Designing a minibinder for an aminomethyltransferase folate-binding domain

A phenylalanine on a target helix, with an arginine right beside it, was the landmark of this binding site. Around it lay proline-bearing loops, a cysteine and charged side chains of both signs. The target was an aminomethyltransferase folate-binding domain-containing protein from Actinomycetota, possibly just one domain of it.

Target sequence: MSQQGGGVDRRDTGRATNDKTAGSGRRKVSGFFFRRSHDTISVVGPDARKFLHSQLANDVESLKAGESRYSLLLEPTGKVTGLVRVFCAGDDEFVCDCESGCGQVVASRLARFKIRVKCEISGSARDYFAARGLSAEKYAELLKLEQAIAAWREKDFAVDLVADQNTANLLTKHGLQQGGFADFERARILAIWPQFGADMNEQSVPSETGLTDVAVSFSKGCYPGQELVERMDSRGAVAPRSLRLVRNDSGARVGDAVIIDTQDAGIYTSVCQEFALALIKRSADARSIEIGS

Starting minibinder, 77 residues: MRDRYIRLFERFAKKYLDSDYASALIDFVSEDDITDDEFLIAFSLFQFELKKNGLDKAYRKFRKIYRALLAEFKRRR

Modelled complex:
Amino acid sequence: MSQQGGGVDRRDTGRATNDKTAGSGRRKVSGFFFRRSHDTISVVGPDARKFLHSQLANDVESLKAGESRYSLLLEPTGKVTGLVRVFCAGDDEFVCDCESGCGQVVASRLARFKIRVKCEISGSARDYFAARGLSAEKYAELLKLEQAIAAWREKDFAVDLVADQNTANLLTKHGLQQGGFADFERARILAIWPQFGADMNEQSVPSETGLTDVAVSFSKGCYPGQELVERMDSRGAVAPRSLRLVRNDSGARVGDAVIIDTQDAGIYTSVCQEFALALIKRSADARSIEIGS
Amino acid sequence: MRDRYIRLFERFAKKYLDSDYASALIDFVSEDDITDDEFLIAFSLFQFELKKNGLDKAYRKFRKIYRALLAEFKRRR
């Protein structure tokens, strides 16, 4: 596995098309896979569903077996403690996963509030193969696999597969190539998916992260931090700053200030060649550098 | 100030939802080393329990207590 991706070999990195016979010399577009470790938190018992729902910012009570949903876990002030993906394995069995290094805080928070709650909470780690750069067709194909879990937003065509000894071969048979860390980071940045410790941290509020569309319910009952979430939503949901995808024409580094017309507009939080994520101030007009809308 | 809110919680639970769970939450917030966040989350869990039991009027009353508590802790930061 190479962390640098993009060596001297040919790459099937072009745009996806339905025409597989490409008279233009372009090859069939296929995604890549990249092995990653995630932290996991297992919550098992007759109270697991109710308990997780009472703690998390998203609706996890309505999950059916085989379904998953992202959720933020918040401090009472509304600041982010963590981001998890909650997978319902059955009525009494939930497996949450998060970025490597983030699971201990989440597990400790959940364990602390296991008060008269009939469930067992245990932390571990699990490897996944991140399948990224997928066409809509390949996304639908890979989601049918038993070990597949949807990742990110539906429009990102991202799938994670629980890794075992055969998973890399399976993905190769489905036409994917092994990618590197740089390939994954480019996909993540283009998807505007925040990384904890870079694009968001324990001081972030949900609206800054860009995750409210997938990790927060605005219609569920109460949970810790709801008051800030509701206040921001009722005021038109415009955070003081928010995570944006921007051009990186100047070759900025993480932590550099975003300068537009001599004004401080924010800070770069992730970079990938010509693209970057930046926390951009609400007061700034970043249209000259922002990609997409 | 915590003592005042613990007494409010005790009276409220006795009046509206006197359960083993409510008693356990009250014991939890009475621990010597409890942090402000832990104190607040325990109150949030009781809010959730009231709503889950269909006690909408009690829920709305306790929500006001919780919001006052949250505001108090924000002022101390």

Every structure here was computed, and every change in binding was predicted rather than measured.

In the starting model, the binder's Phe28, Glu38, Ile41 and Leu45 gathered around that landmark, target Phe113. The binder's third helix supplied much of the interface, with its second and fourth helices also touching the target. A script chose the substitutions and applied them to the best design so far, called the reference.

1. Y21F with E38L ranked far lower than the starting design. Binder Tyr21 had rested against target Ile115 and Arg116, while binder Glu38 had touched target Phe113 and formed a salt bridge with its neighbor Arg112. The variant could not be placed reliably, so its contacts were unknown. Replacing an arginine's acidic partner with leucine seemed a likelier cause than removing a tyrosine hydroxyl, but the two were not tested apart.

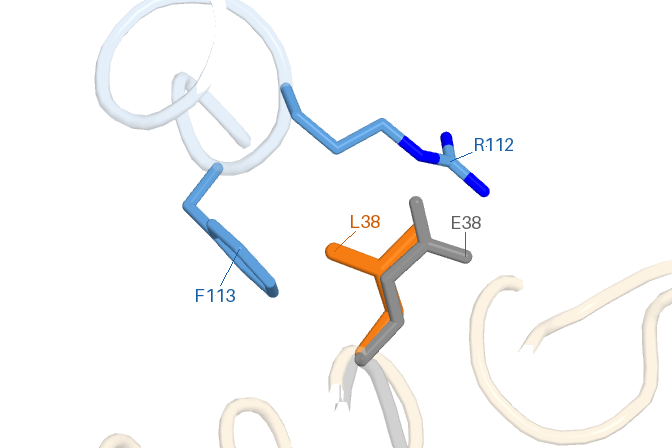
E38L laid onto the starting pose near target Arg112 and Phe113, with the old side chain gray, the new one orange and target residues blue. These views use one predicted model apiece and draw its polar contacts as dashes; only those that persist from model to model count as bonds in the text.

2. Q47L improved predicted binding. On the binder's third helix, Gln47 had only grazed target Cys222, whereas leucine settled against it. A nonpolar side chain probably suited the fairly hydrophobic cysteine better than an amide did. Elsewhere, binder Arg63 gained a salt bridge to target Glu227, while the binder's Tyr21, Glu38 and Leu45 lost packing against target Arg116, Arg112 and Phe113, respectively. This design became the reference.

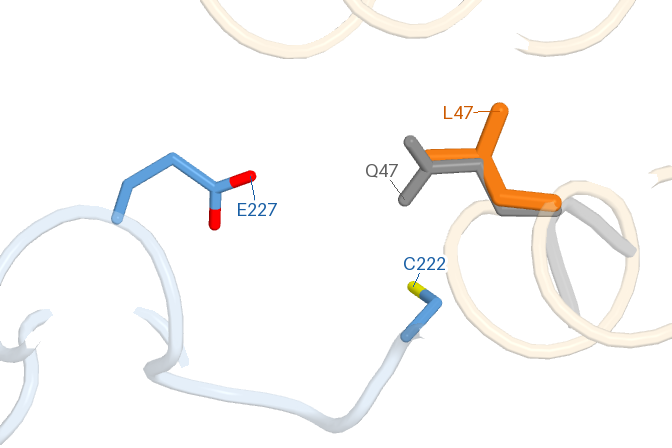
Q47L with target Cys222 and Glu227.

3. With Y21L and K52D, computed binding went up. Binder Lys52 had paired with target Glu61 while lying against the similarly charged target Lys50. Aspartate reversed that arrangement, forming a salt bridge with Lys50 at the price of sitting near Glu61. On the second helix, Leu21 leaned on target Arg116, where tyrosine had touched Ile115. Binder Ser44 also gained contact with target Pro224, and binder Leu45 with target Ser54 and Phe113, although binder Arg63 lost its salt bridges. Neither substitution could take the credit alone, and both joined Q47L in the reference.

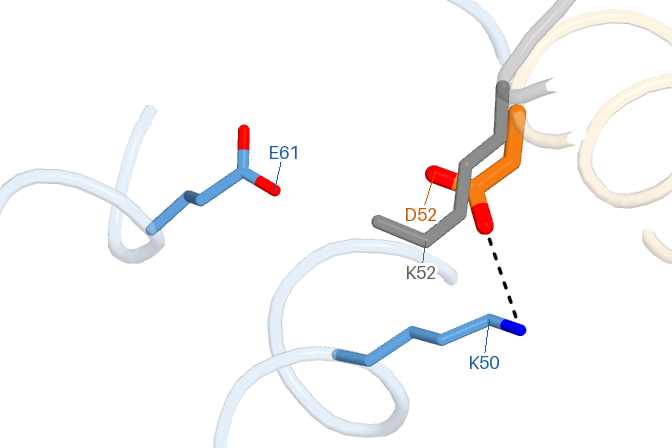
K52D with target Lys50 and Glu61.

4. L8I plus L45M was predicted to be tolerated, ranking about level with the reference. Position 8, on the binder's first helix, had no lasting contact with the target as either residue. Methionine at position 45 kept the leucine's contact with target Phe113 but gave up the one with Ser54, suggesting that another flexible hydrophobic side chain could serve beside the ring. The pair was not carried forward.

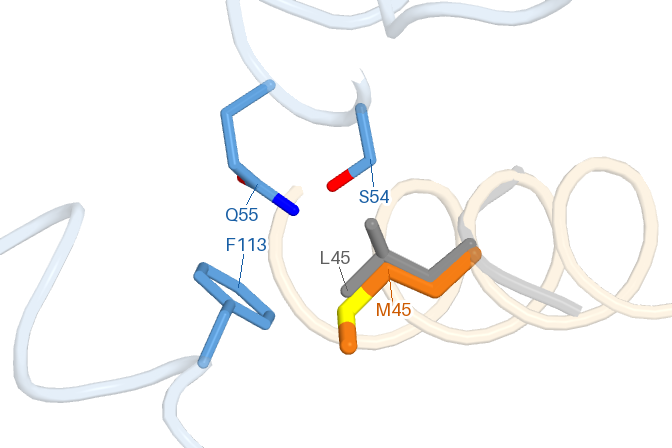
L45M with target Ser54, Gln55 and Phe113.

5. F46L left predicted binding essentially unchanged. Although position 46 lay on the binder's third helix, neither phenylalanine nor leucine engaged the target steadily, which probably explained the indifference. Binder Arg77 picked up a contact with target Thr77, and binder Leu45 let go of target Ser54. The reference kept Phe46.

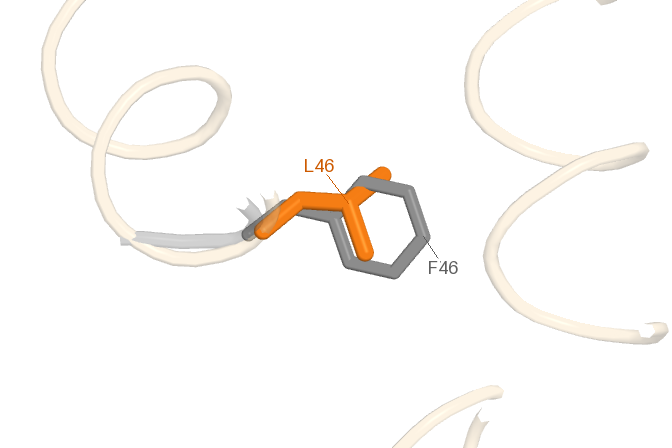
F46L, with no target residue near enough to be drawn.

6. F48M combined with E49R reduced predicted binding. The ring of binder Phe48 had spanned target Lys50, His53, Ser54 and Cys222, but methionine reached only Ser54 and Cys222. Binder Glu49 had formed a salt bridge with Lys50, whereas arginine found no steady partner. Binder Asp20 also lost its packing against target Arg116. The narrower side chain, the reversed charge or both could have been responsible, and neither was kept.

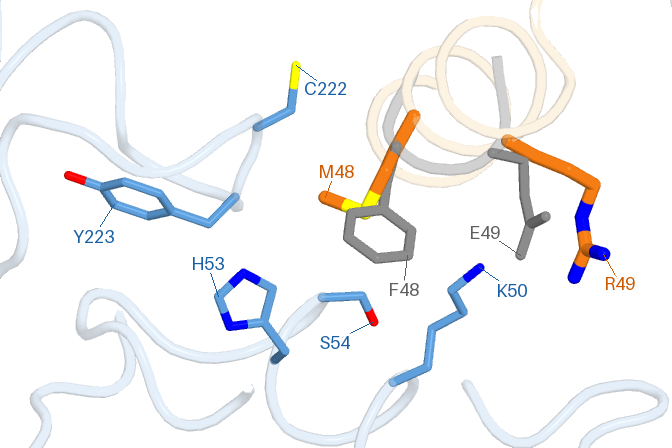
F48M and E49R with target Lys50, His53, Ser54, Cys222 and Tyr223.

7. L40Q with I41F was predicted to be severely damaging. Binder Leu40 had covered target Pro76, and binder Ile41 had nestled among target Pro76, Arg109, Phe113 and Pro224. No trustworthy bound arrangement emerged for the variant. A rigid ring may have been too large for the isoleucine's space, and polar glutamine may have been a poor partner for proline. The design was discarded.

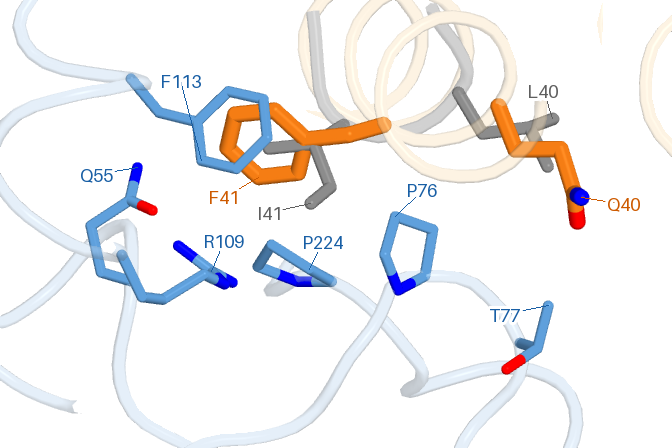
L40Q and I41F with target residues including Pro76, Arg109, Phe113 and Pro224.

8. L45E sent computed binding sharply down. Leucine had lain against target Ser54 and Phe113, and with glutamate the binder had no convincing position on the target. Since methionine had been tolerated here, the likely problem was the cost of taking a charged group out of water and pressing it against a nonpolar ring. Leu45 stayed.

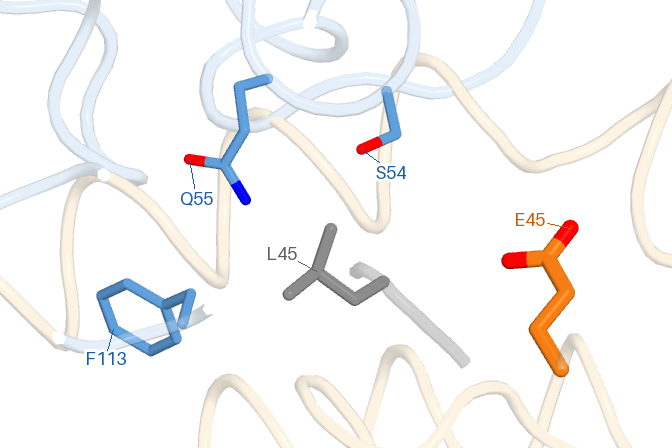
L45E laid onto the reference pose, with target Ser54, Gln55 and Phe113.

9. The S44I design ranked far below the reference. Binder Ser44, in the middle of the third helix, had sat against target Pro224. The prediction for isoleucine was too uncertain to show new contacts. The helix may have approached this target loop too closely to admit a larger, branched side chain, though the lost hydroxyl could also have mattered. Serine was retained.

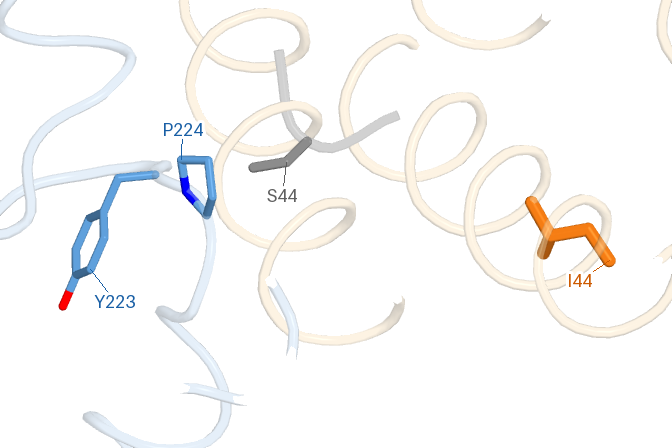
S44I laid onto the reference pose, with target Tyr223 and Pro224.

10. After E49L and R67D, predicted binding was about the same. Binder Glu49 had formed a salt bridge with target Lys50, and binder Arg67 with target Glu230, but neither replacement held a steady contact. Binder Leu45 also slipped away from target Ser54 and Phe113. New salt bridges from the binder's fourth helix may have compensated, as Arg63 met target Glu230 and Lys74 met target Glu227. The pair was not adopted, but it hinted that losing Phe48 had mattered more in design 6 than losing the Glu49 bridge.

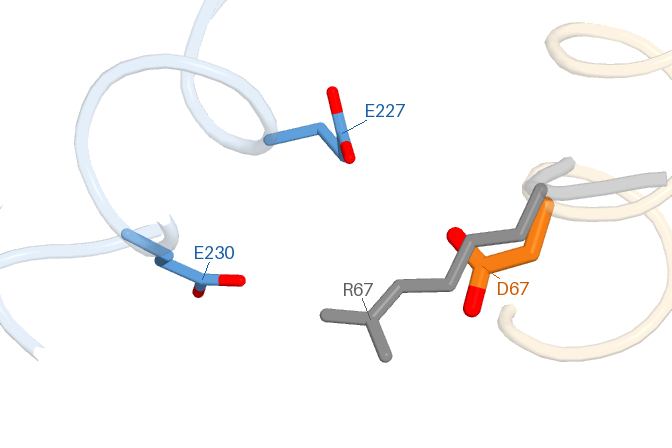
R67D with target Glu227 and Glu230.

11. E31D together with D37F ranked lower. From a binder loop, Glu31 had formed a salt bridge with target Arg112, which the shorter aspartate did not reach. At binder position 37, phenylalanine removed a negative charge near target Glu75, kept the contact with target Pro76 and added one with Thr77. That exchange looked favorable, so the lost bridge was the more obvious suspect, although a cost from the ring could not be excluded. Both were dropped.

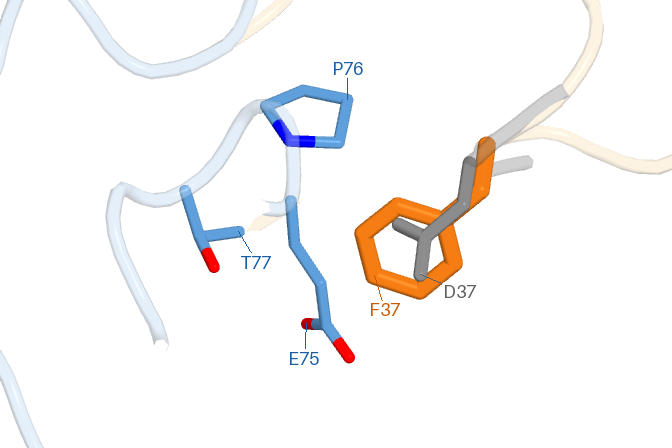
D37F with target Glu75, Pro76 and Thr77.

12. Y59I greatly reduced predicted binding. Tyr59, on the binder's fourth helix, had rested on target Cys222, while isoleucine made no lasting contact. The binder shifted on the target, and its Asp20 and Leu21 lost hold of target Arg116, including a salt bridge from Asp20. The tyrosine may therefore have braced the binder's overall orientation, and it remained in the reference.

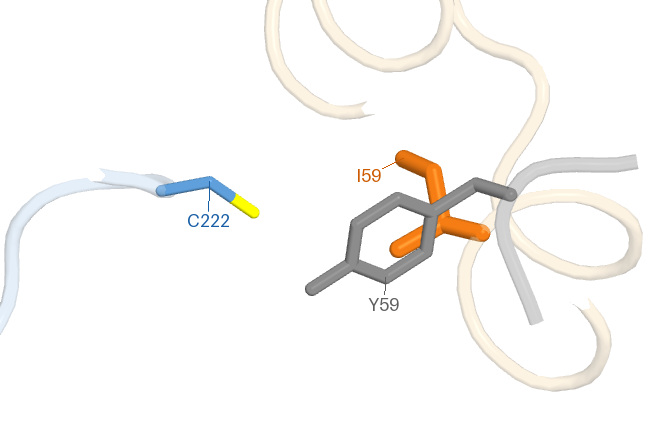
Y59I with target Cys222.

13. E38D was predicted to be tolerated, with no clear gain or loss. Like glutamate, aspartate touched target Arg112 and Phe113 and formed the salt bridge with Arg112. Binder Arg63 gained a bridge to target Glu230, while the binder's Ser44 and Leu45 lost contact with target Pro224 and Ser54, respectively. Read alongside design 1, this suggested that charge mattered more than length at position 38. The reference kept its glutamate.

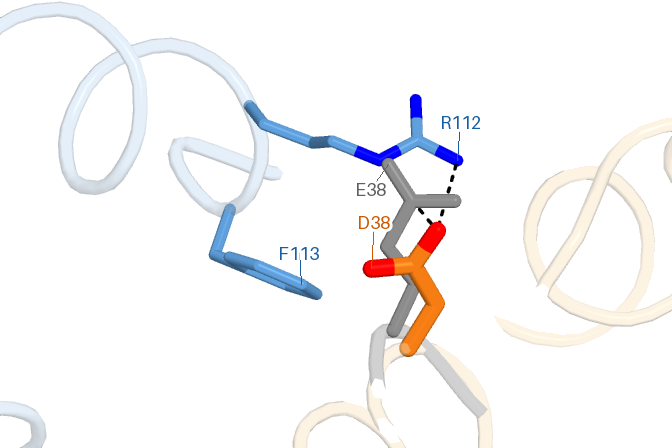
E38D with target Arg112 and Phe113.

14. With I41Y, computed binding went down steeply. Tyrosine kept all the isoleucine's partners, reached target Glu75 and added a hydrogen bond to target Arg109, and binder Arg63 gained salt bridges as well. However, binder Leu45 lost target Ser54 and Phe113, and binder Asp20 lost packing against target Arg116. The contacts alone did not explain so large a drop. As in design 7, an aromatic ring may have crowded a space that fitted isoleucine, and the substitution was rejected.

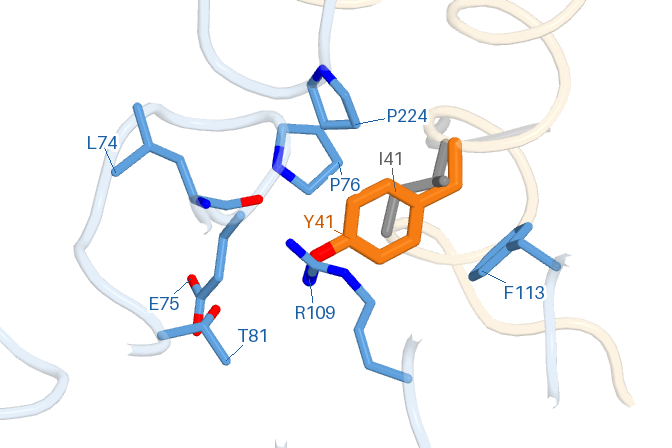
I41Y with target residues including Glu75, Pro76, Arg109, Phe113 and Pro224.

The best overall was design 3, carrying Y21L, Q47L and K52D. It ranked far higher than the start, and its interface was predicted with confidence.

Final sequence: MRDRYIRLFERFAKKYLDSDLASALIDFVSEDDITDDEFLIAFSLFLFELKDNGLDKAYRKFRKIYRALLAEFKRRR

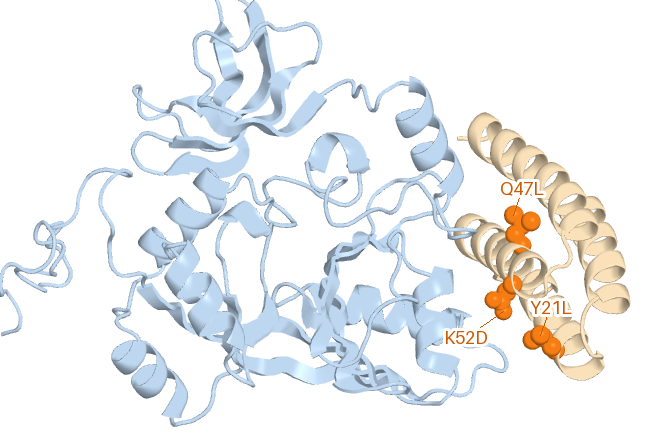
The final complex, with the target pale blue, the binder pale orange and the side chains changed by Y21L, Q47L and K52D as orange spheres.

The predictions favored a closely fitted third helix across target Pro76, Phe113, Cys222 and Pro224. On the binder, that meant isoleucine at 41, a small serine at 44, leucine or methionine at 45 and probably an aromatic ring at 48, supported by Tyr59 from the fourth helix. Leucine was preferred to glutamine at 47, although its contact with Cys222 was not evident in the final model. The binder's Leu25 and Phe28 covered target Ile115 but were never varied, and Leu21 and Leu40 were tested only in pairs.

Around this core, the predictions appeared to favor acidic binder residues facing the target's basic ones: glutamate at 31 and either acid at 38 for Arg112, and aspartate at 52 for Lys50. The salt bridges from binder positions 49 and 67 looked replaceable. The changes to avoid, by these predictions, were aromatic bulk at 41, a large branched residue at 44, negative charge at 45, trading the ring at 59 for isoleucine and, less certainly, removing the charge at 38.